The binder covers a surface of the bacterial small ribosomal subunit protein bS16 that spans several strands, the loops beside them and one face of a helix. This surface mixes acidic and basic side chains with hydrophobic ones and exposed stretches of backbone. All structures here are computed, and each reported effect is a model's prediction for the interface, not a measurement.

Target sequence: MATVAIRLKRMGTKKKPHNRIIVIDRQRARDGRAIEEVGYYDASKQPPLVKMDVERIRYWVSQGAACSPTVKTLFKRYVAAGAGTAPAA

The starting design is an antibody Fv: VH: QVQLVESGGGVVQPGRSLRLSCAASGFTFSDYHMHWIRQSPGKGLEWVAIIYFSDTLKYYADSVKGRFTISRDNSKNTLYLQMNSLRAEDTAVYYCAKNGRSFFGGPYGSDVWGQGTTVTVSS VL: DIQMTQSPSTLSTSVGDRVTITCRASQSVYSYLAWYQQKPGKAPKLLIYKASMLHSGVPSRFSGSGSGTEFTLTISSLQPDDFATYYCQQVYATYTFGQGTKLEIK

Structure prediction before any mutation:
């Protein structure tokens, strides 16, 4: 069931993180390669840049994907802010 | 250039098995999800199966679930379809197709197709 | 599975005409829809991805629109090379195709 996961993949430095939000196969997780990329998170921006494909994330969750704690938190905030619809920015 | 070539089609009796192969070239095969798609006069285009680049994650159309197995060998740049318990309604041209992207933006569509291999299931 | 229904099934038309083909999904597929062109004896070719984005090398007379359950492929001024069969495909889940629209010379 939880053979698929949604997590952040770090692309930047510790102080200036640039993250992709990726779907991975847990059986191949050591390769680090994504099945899909479903968003982006850049905490170095003011305000932080968050882009999430809400519909695609919901699809994978419906297929049994496990979200990391950080992805769960970002997703809740993103949806609550109404950013799941086409935001102006 | 990017190329997909299917083989292994033929005429078989109902209940028999057949294995299709698809040789890939001109791109990094192991980076891409791959599909089998079939076409018949009665049903048009019908998606059959996907295998992800990881070779362990696979999904099937309900019409073939339990009878067909998609697999891949990334070291040989080859996609396979094992077709068991064949039925007359499986008669079609079978295409191998490359997913248009392996990353961001979700599913894309199939941007490269082979020329197809014909499977005829008849008594 | 998500059913895809195209209309019309066959369209007789002339060079220079504006052509519209529709595709309807039995449930929302958001913008995860592709359009293909197929000529006799050949594999389909991708025209449009993500409902409205032109695939590389596709002439600009082709355009796609729609989201959710209703989608349209438009050819703004039909050329002789455009007589073919057109398919939509939802690529959200289970990757189902429409039954096709054959575009014929009037």
């Amino acid at each position: 069931m939880a053979t698929v996961a949604i997590r952040l993949k770090r692309m930047g430095t510790k102080k200036k993180p640039h993250n992709r939000i990726i779907v991975i196969d847990r059986q191949r997780a050591r390769d680090g390669r994504a099945i899909e990329e479903v968003g982006y998170y850049d905490a170095s921006k003011q305000p932080p840049l968050v882009k999430m494909d809400v519909e695609r994330i919901r699809y994978w969750v419906s297929q049994g994907a496990a979200c990391s704690p950080t992805v769960k938190t970002l997703f809740k905030r993103y949806v609550a802010a109404g950013a799941g619809t086409a935001p102006a920015a | 250039q990017v190329q997909l070539v299917e083989s292994g089609g033929g005429v078989v009796q109902p209940g028999r098995s057949l294995r299709l192969s698809c040789a890939a070239s001109g791109f990094t095969f192991s980076d891409y999800h791959m599909h089998w798609i079939r076409q018949s006069p009665g049903k048009g285009l019908e998606w059959v199966a996907i295998i992800y680049f990881s070779d362990t994650l696979k999904y099937y159309a309900d019409s073939v679930k339990g009878r067909f197995t998609i697999s891949r060998d990334n070291s040989k740049n080859t996609l396979y379809l094992q077709m068991n318990s064949l039925r007359a309604e499986d008669t079609a041209v079978y295409y191998c197709a490359k997913n248009g992207r392996s990353f961001f933006g979700g599913p894309y569509g199939s941007d490269v197709w082979g020329q197809g291999t014909t499977v005829t299931v008849s008594s | 599975d998500i059913q895809m229904t195209q209309s019309p099934s066959t369209l007789s038309t002339s060079v220079g005409d504006r052509v519209t083909i529709t595709c309807r999904a039995s449930q929302s597929v958001y913008s995860y829809l592709a359009w293909y062109q197929q000529k006799p004896g050949k594999a389909p070719k991708l025209l449009i991805y993500k409902a409205s984005m032109l695939h590389s090398g596709v002439p600009s007379r082709f355009s796609g629109s729609g989201s959710g359950t209703e989608f349209t492929l438009t050819i703004s001024s039909l050329q002789p090379d455009d007589f073919a069969t057109y398919y939509c495909q939802q690529v959200y889940a289970t990757y189902t195709f429409g039954q096709g629209t054959k575009l014929e010379i009037k």

Residues are numbered sequentially along each chain, not by an antibody convention. Binder residues carry the prefix VH or VL, and all others belong to the target. At the start, VH CDR-H2 lies against Asp25, Arg28 and the segment from Arg33 to Ile35, while CDR-H3 reaches Glu37 and Gly39. VL meets Asp53 and the helix bearing Glu55, Arg56 and Tyr59. Each variant is built on, and compared with, the best design so far.

The substitution VL Tyr32His, in CDR-L1, is computed to be unfavorable. The original tyrosine hydrogen-bonds to Asp53 and lies against Arg56, whereas the variant cannot be placed reliably on the target. Histidine is shorter and may be unable to reach the carboxylate while covering the arginine.

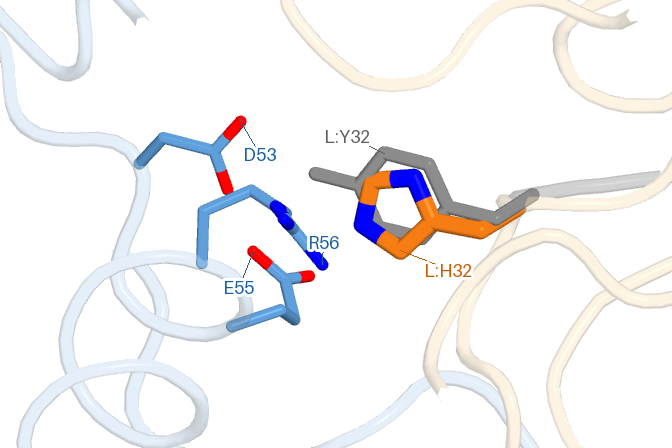
VL Tyr32His is shown near Asp53, Glu55 and Arg56, with the old side chain in gray, the new one in orange and target residues in blue. Here and below, any dashes link polar atoms that lie close in one sampled model; the text follows the consensus of the predictions, so the two can differ.

With VH Ser102Phe and VL Tyr32Trp together, predicted affinity falls. VH Ser102, in CDR-H3, has no persistent contact to lose, but the tryptophan removes the hydroxyl available to Asp53 and adds bulk beside Arg56. The modelled binding mode is again uncertain. Either substitution could be responsible, although both results so far are consistent with a preference for tyrosine at VL position 32.

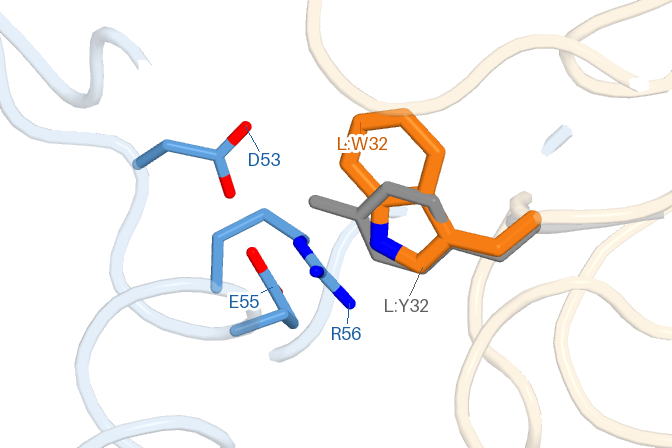
VL Tyr32Trp is shown with Asp53, Glu55 and Arg56 of the target.

VH Ser54Asn, in CDR-H2, is also computed to be unfavorable. The serine sits against Asp25 and Arg28, hydrogen-bonding to the aspartate and, through its backbone, to the arginine. No dependable structure emerges for the variant. Asparagine carries its polar group farther from the backbone, which may suit this close approach less well than a short hydroxyl side chain.

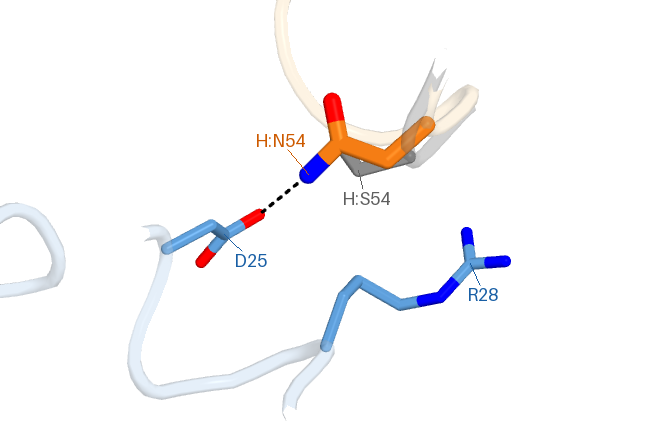
VH Ser54Asn is shown beside the target's Asp25 and Arg28.

VH Ser30Tyr leaves predicted affinity essentially unchanged. This CDR-H1 serine forms a backbone hydrogen bond to Arg33; the tyrosine instead rests against that arginine and hydrogen-bonds to the target's Asp31. The exchange appears to be an even one, and the starting design is retained.

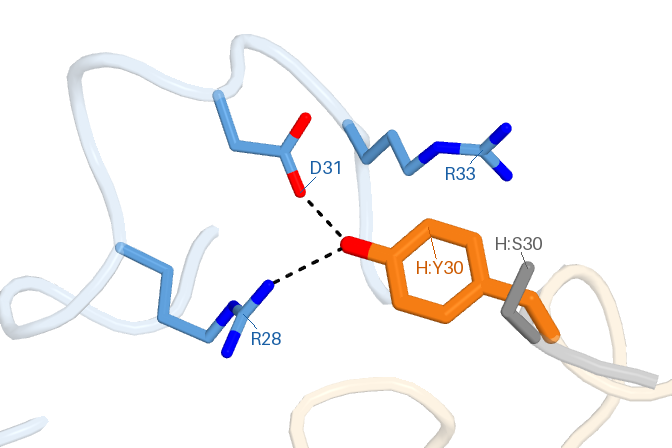
VH Ser30Tyr is shown with Arg28, Asp31 and Arg33 of the target.

Predicted affinity rises when VH Ser54Thr is combined with VH Phe103Glu. Threonine keeps the hydrogen bond to Asp25 and the packing against Asp25 and Arg28, though the backbone bond to Arg28 disappears, as does that from VH Ser30 to Arg33. In CDR-H3, the phenylalanine's contact with Ala34 gives way to a glutamate that only grazes Glu37. These contacts do not explain the gain, and neither substitution can be credited alone. Both are carried forward.

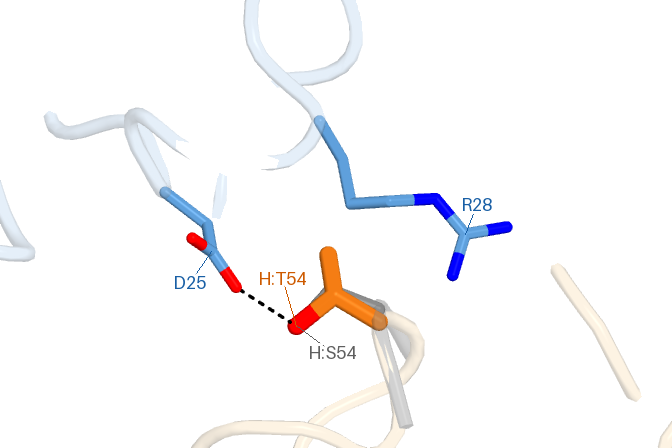
VH Ser54Thr is shown next to Asp25 and Arg28.

The CDR-H2 pair VH Phe53Ser and VH Leu57Tyr is computed to be unfavorable. Before the change, the phenylalanine covers Arg33, Ala34 and Ile35, and the leucine touches Val4; afterward, the position of the Fv is poorly defined. Serine may leave too little contact at one site, or tyrosine may crowd the other.

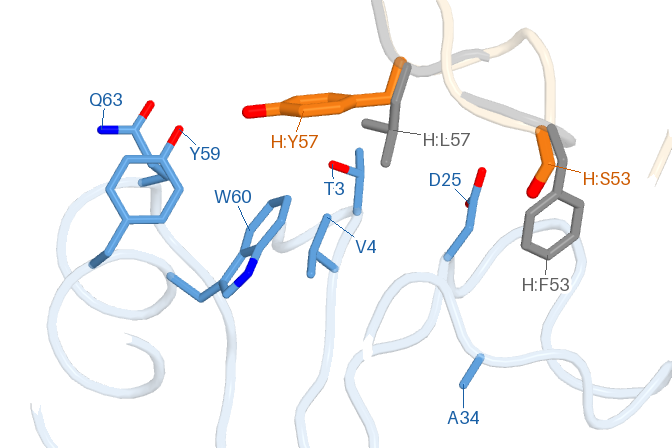
VH Leu57Tyr and VH Phe53Ser are overlaid on the earlier design's pose, near target residues including Val4, Asp25, Ala34 and Trp60.

VH Tyr52Phe with VH Ser102Ile is computed to be favorable. Phenylalanine preserves the tyrosine's packing on Ile35 and Trp60, so the hydroxyl appears dispensable at this hydrophobic patch. Isoleucine brings a previously idle position against Ile35 and Glu36. The added nonpolar contact is a plausible source of the gain, although the substitutions are not tested separately. This variant becomes the best design so far.

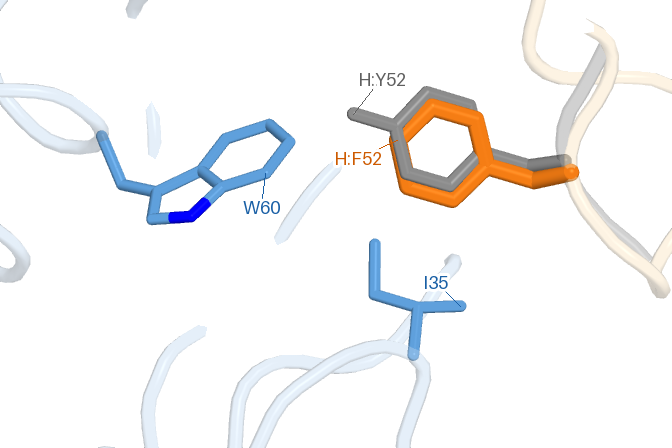
VH Tyr52Phe is shown against Ile35 and Trp60.

VH Phe53Asn on its own raises predicted affinity. The ring that lay across Arg33, Ala34 and Ile35 is replaced by a smaller, polar residue that still contacts Arg33, bonds to it through the binder backbone and hydrogen-bonds to the backbone of Ala34. The gain comes despite the loss of a salt bridge between VH Asp31 and Arg33. It suggests that this target loop is better served by well-placed hydrogen bonds than by aromatic cover. The asparagine is kept.

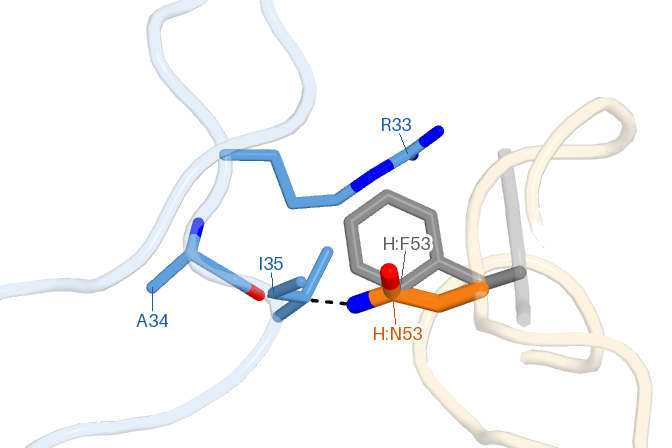
VH Phe53Asn is shown alongside Arg33, Ala34 and Ile35.

VL Ala51Thr and VL Ala93Ser together are computed to be neutral. VL position 51, in CDR-L2, makes no lasting contact with either side chain, and the serine in CDR-L3 meets Tyr59 just as the alanine does. Elsewhere, the VH Asp31 salt bridge returns, and VH Ile102 trades its contact with Glu36 for one with Ala34 and a backbone-to-backbone hydrogen bond with Glu37. These shifts bring no net benefit, and neither substitution is adopted.

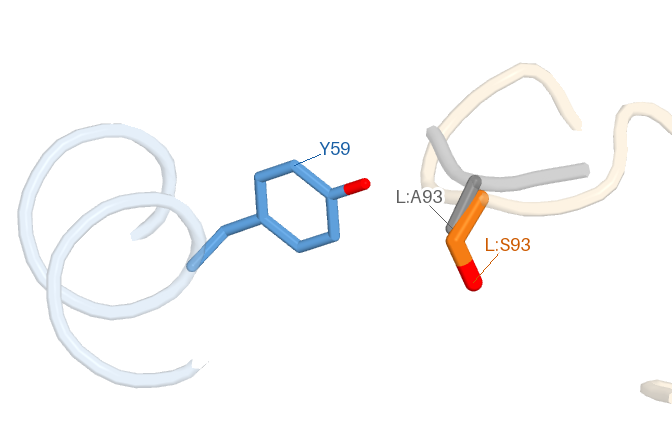
VL Ala93Ser is shown beside Tyr59.

Predicted affinity falls sharply with VH Leu57His and VH Glu103Tyr. The leucine, which by now touches both Val4 and Trp60, becomes a histidine that keeps Val4 but contacts Asp25 in place of Trp60. The tyrosine reaches Arg20 and Glu37, yet neighboring contacts are lost: VH Thr54 with Asp25, VH Ile102 with Ile35 and VH Phe104 with Glu37. A polar ring at a hydrophobic site, added bulk in CDR-H3, or both may disturb the established packing.

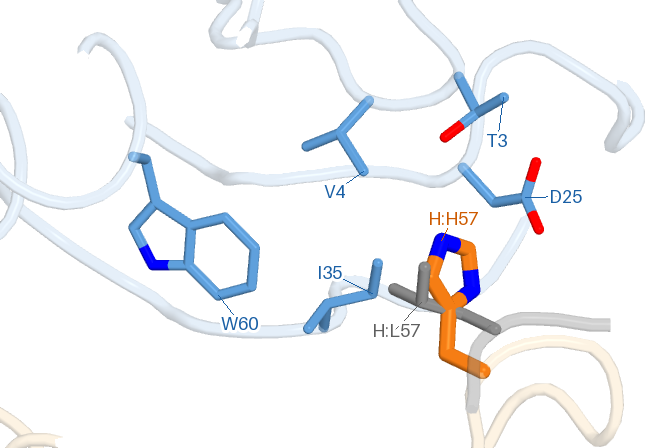
VH Leu57His is shown among Thr3, Val4, Asp25, Ile35 and Trp60.

VH Gly106His, in CDR-H3, is computed to be unfavorable. The glycine lies just within reach of Asp53, whereas the histidine finds no stable partner. VH Ile102 gains a backbone hydrogen bond with Glu37, but VH Pro107 comes away from Arg56. Glycine permits backbone angles that other residues adopt poorly, so its role may be to shape the loop and position the proline.

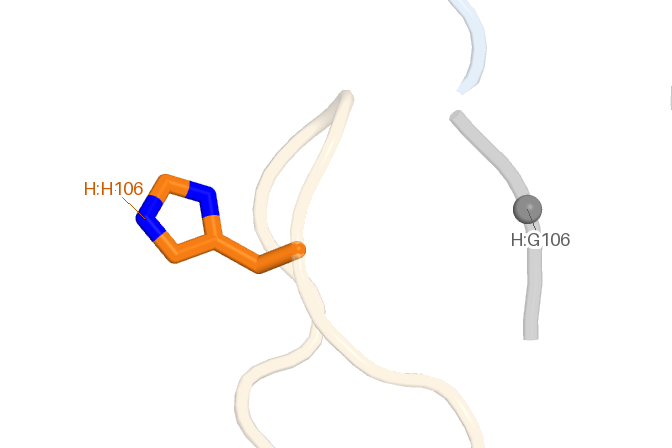
VH Gly106His is shown with the earlier binder superposed on the new pose, and no target residue is near enough to be drawn.

Combining VH Phe52Ile with VH Phe104Ile lowers predicted affinity. At VH position 52, isoleucine retains Ile35 but no longer reaches Trp60. VH Phe104 spreads over Glu37, Val38, Gly39, Lys51, Met52 and Asp53 and forms a backbone hydrogen bond to Glu37, while its replacement touches only Gly39 and Tyr40. VH Ile102 and VL Ala93 also lose their packing, and the restored VH Asp31 salt bridge does not compensate. Hydrophobicity alone seems insufficient, with at least one of these sites needing the breadth of a ring.

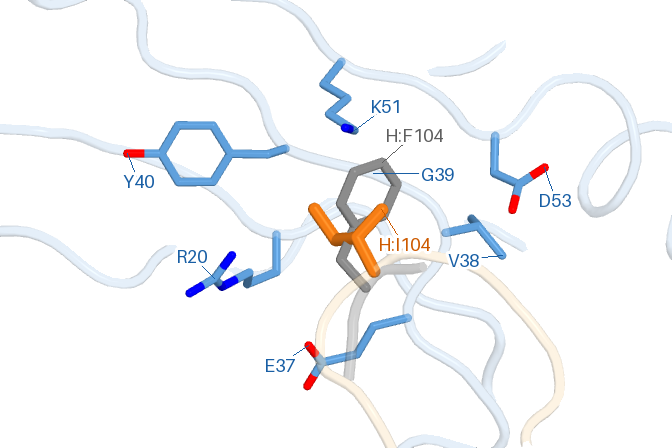
VH Phe104Ile is shown with nearby target residues including Glu37, Val38, Gly39, Tyr40, Lys51 and Asp53.

VH Thr56Ile together with VL Tyr30Arg is computed to be strongly unfavorable. Isoleucine resembles threonine in shape but lacks its hydroxyl, so the hydrogen bond to Asp25 is replaced by simple contact with Gln27. In CDR-L1, the tyrosine lies against Glu55, whereas the arginine scarcely reaches it and forms no salt bridge despite its opposite charge. VH Pro107 also leaves Arg56. Both sites give up an interaction, and their shares of the loss are unresolved.

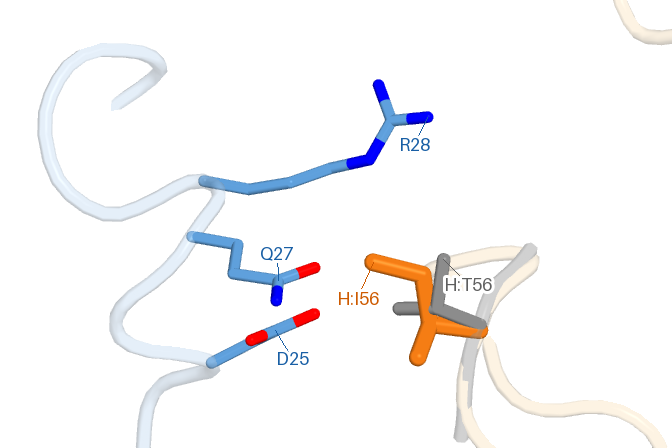
VH Thr56Ile is shown near Asp25, Gln27 and Arg28.

VL Ala93Ser, now taken alone, has no appreciable effect on predicted affinity. Either small residue packs against Tyr59. The variant adds salt bridges from VH Asp31 to Arg33 and from VL Lys50 to Asp53, along with contact between VL Tyr32 and Glu55, showing that extra modelled contacts need not mean a better outcome. Alanine stays.

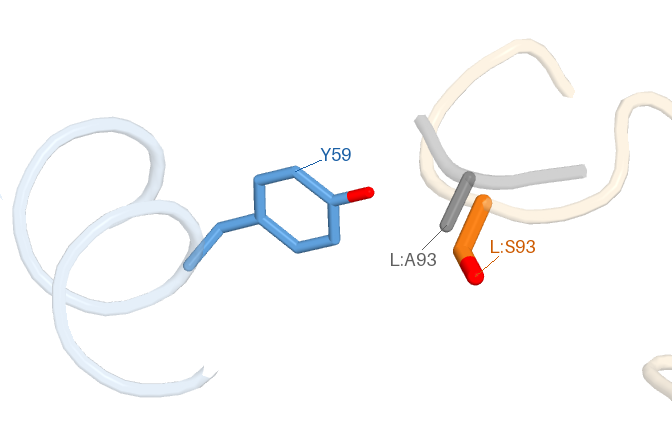
The single substitution VL Ala93Ser is shown with Tyr59.

Predicted affinity likewise holds steady with VH Ser30Arg. The serine at this stage only brushes Arg33; the arginine packs against it but brings like charges together, and VH Phe104 loses contact with Glu37. As with the earlier tyrosine, the result suggests a tolerant position at the rim of the interface. The substitution is not kept.

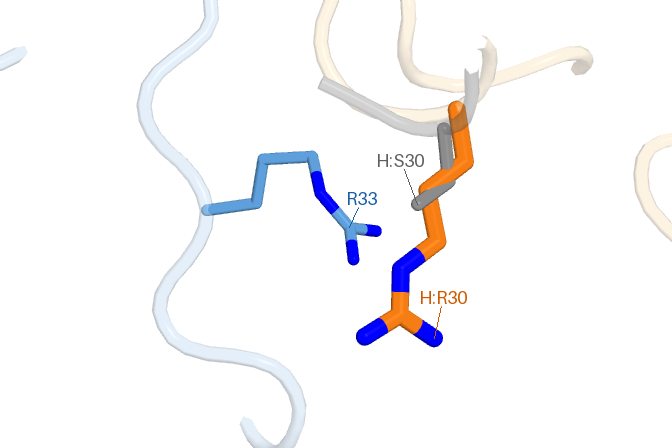
VH Ser30Arg is shown next to the target's Arg33.

VH Phe52Tyr with VH Asn53Leu produces a large fall in predicted affinity. The restored tyrosine contacts Ile35 and Trp60 as the phenylalanine does. Leucine is close to asparagine in size, but the hydrogen bonds to Arg33 and Ala34 vanish, leaving only glancing contact with that segment. VH Asp55 also loses its salt bridge to Arg28 and VH Thr54 its packing on Asp25, while the VH Asp31 salt bridge reappears. The contacts point toward the leucine as the main cause, although this variant does not isolate it.

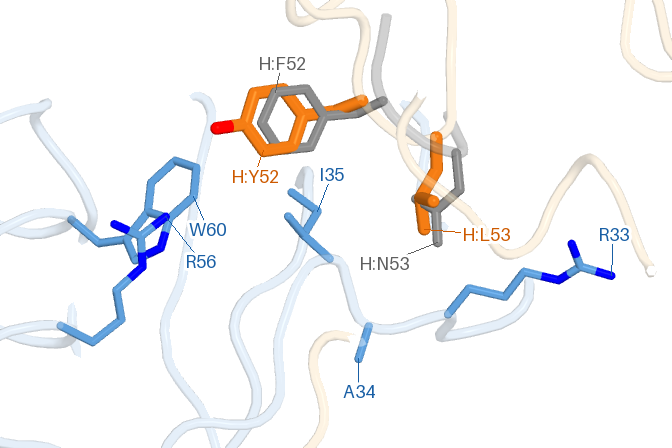
VH Asn53Leu and VH Phe52Tyr are shown with Arg33, Ala34, Ile35, Arg56 and Trp60.

The best design overall is the variant that introduces VH Phe53Asn, which also carries VH Tyr52Phe, VH Ser54Thr, VH Ser102Ile and VH Phe103Glu. Its predicted affinity is far higher than that of the starting design, and its interface is modelled with moderate confidence.

Final sequence: VH: QVQLVESGGGVVQPGRSLRLSCAASGFTFSDYHMHWIRQSPGKGLEWVAIIFNTDTLKYYADSVKGRFTISRDNSKNTLYLQMNSLRAEDTAVYYCAKNGRIEFGGPYGSDVWGQGTTVTVSS VL: DIQMTQSPSTLSTSVGDRVTITCRASQSVYSYLAWYQQKPGKAPKLLIYKASMLHSGVPSRFSGSGSGTEFTLTISSLQPDDFATYYCQQVYATYTFGQGTKLEIK

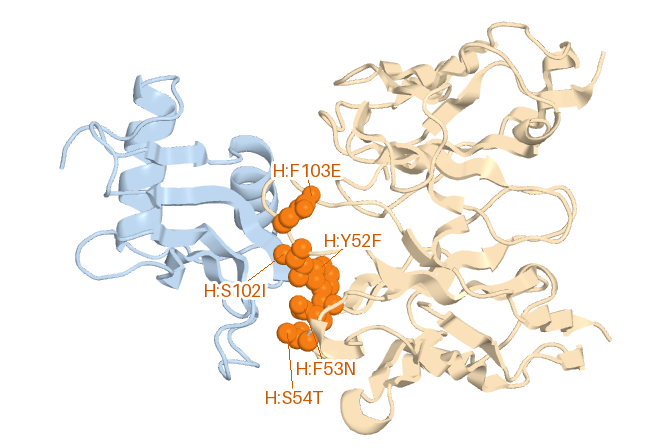
The whole final complex is shown with the target in pale blue, the binder in pale orange and side chains that differ from the start as orange spheres.

For this target, the predictions favor a hydrophobic center bordered by short polar side chains. Val4, Ile35 and Trp60 are covered by VH Phe52, VH Leu57 and VH Ile102, with VH His33 bonding to the backbone of Ile35, and the broad ring of VH Phe104 lies over the strands around Gly39. On the polar side, the favored arrangement places hydroxyls from VH Thr54 and VH Thr56 at Asp25, VH Asp55 opposite Arg28, and VH Asn53 against Arg33 and Ala34. Along the helix, the predictions favor retaining VL Tyr30, VL Tyr32 and VL Tyr92, together with VH Gly106 and VH Pro107.

They argue against histidine at VL position 32 or VH position 106 and asparagine at VH position 54. Less certainly, because the evidence comes from paired substitutions, they disfavor polar rings at VH position 57, aliphatic replacements for the contacting phenylalanines, and nonpolar residues at VH positions 53 and 56. The changes tried at VH position 30 and VL positions 51 and 93 are tolerated but offer no predicted gain.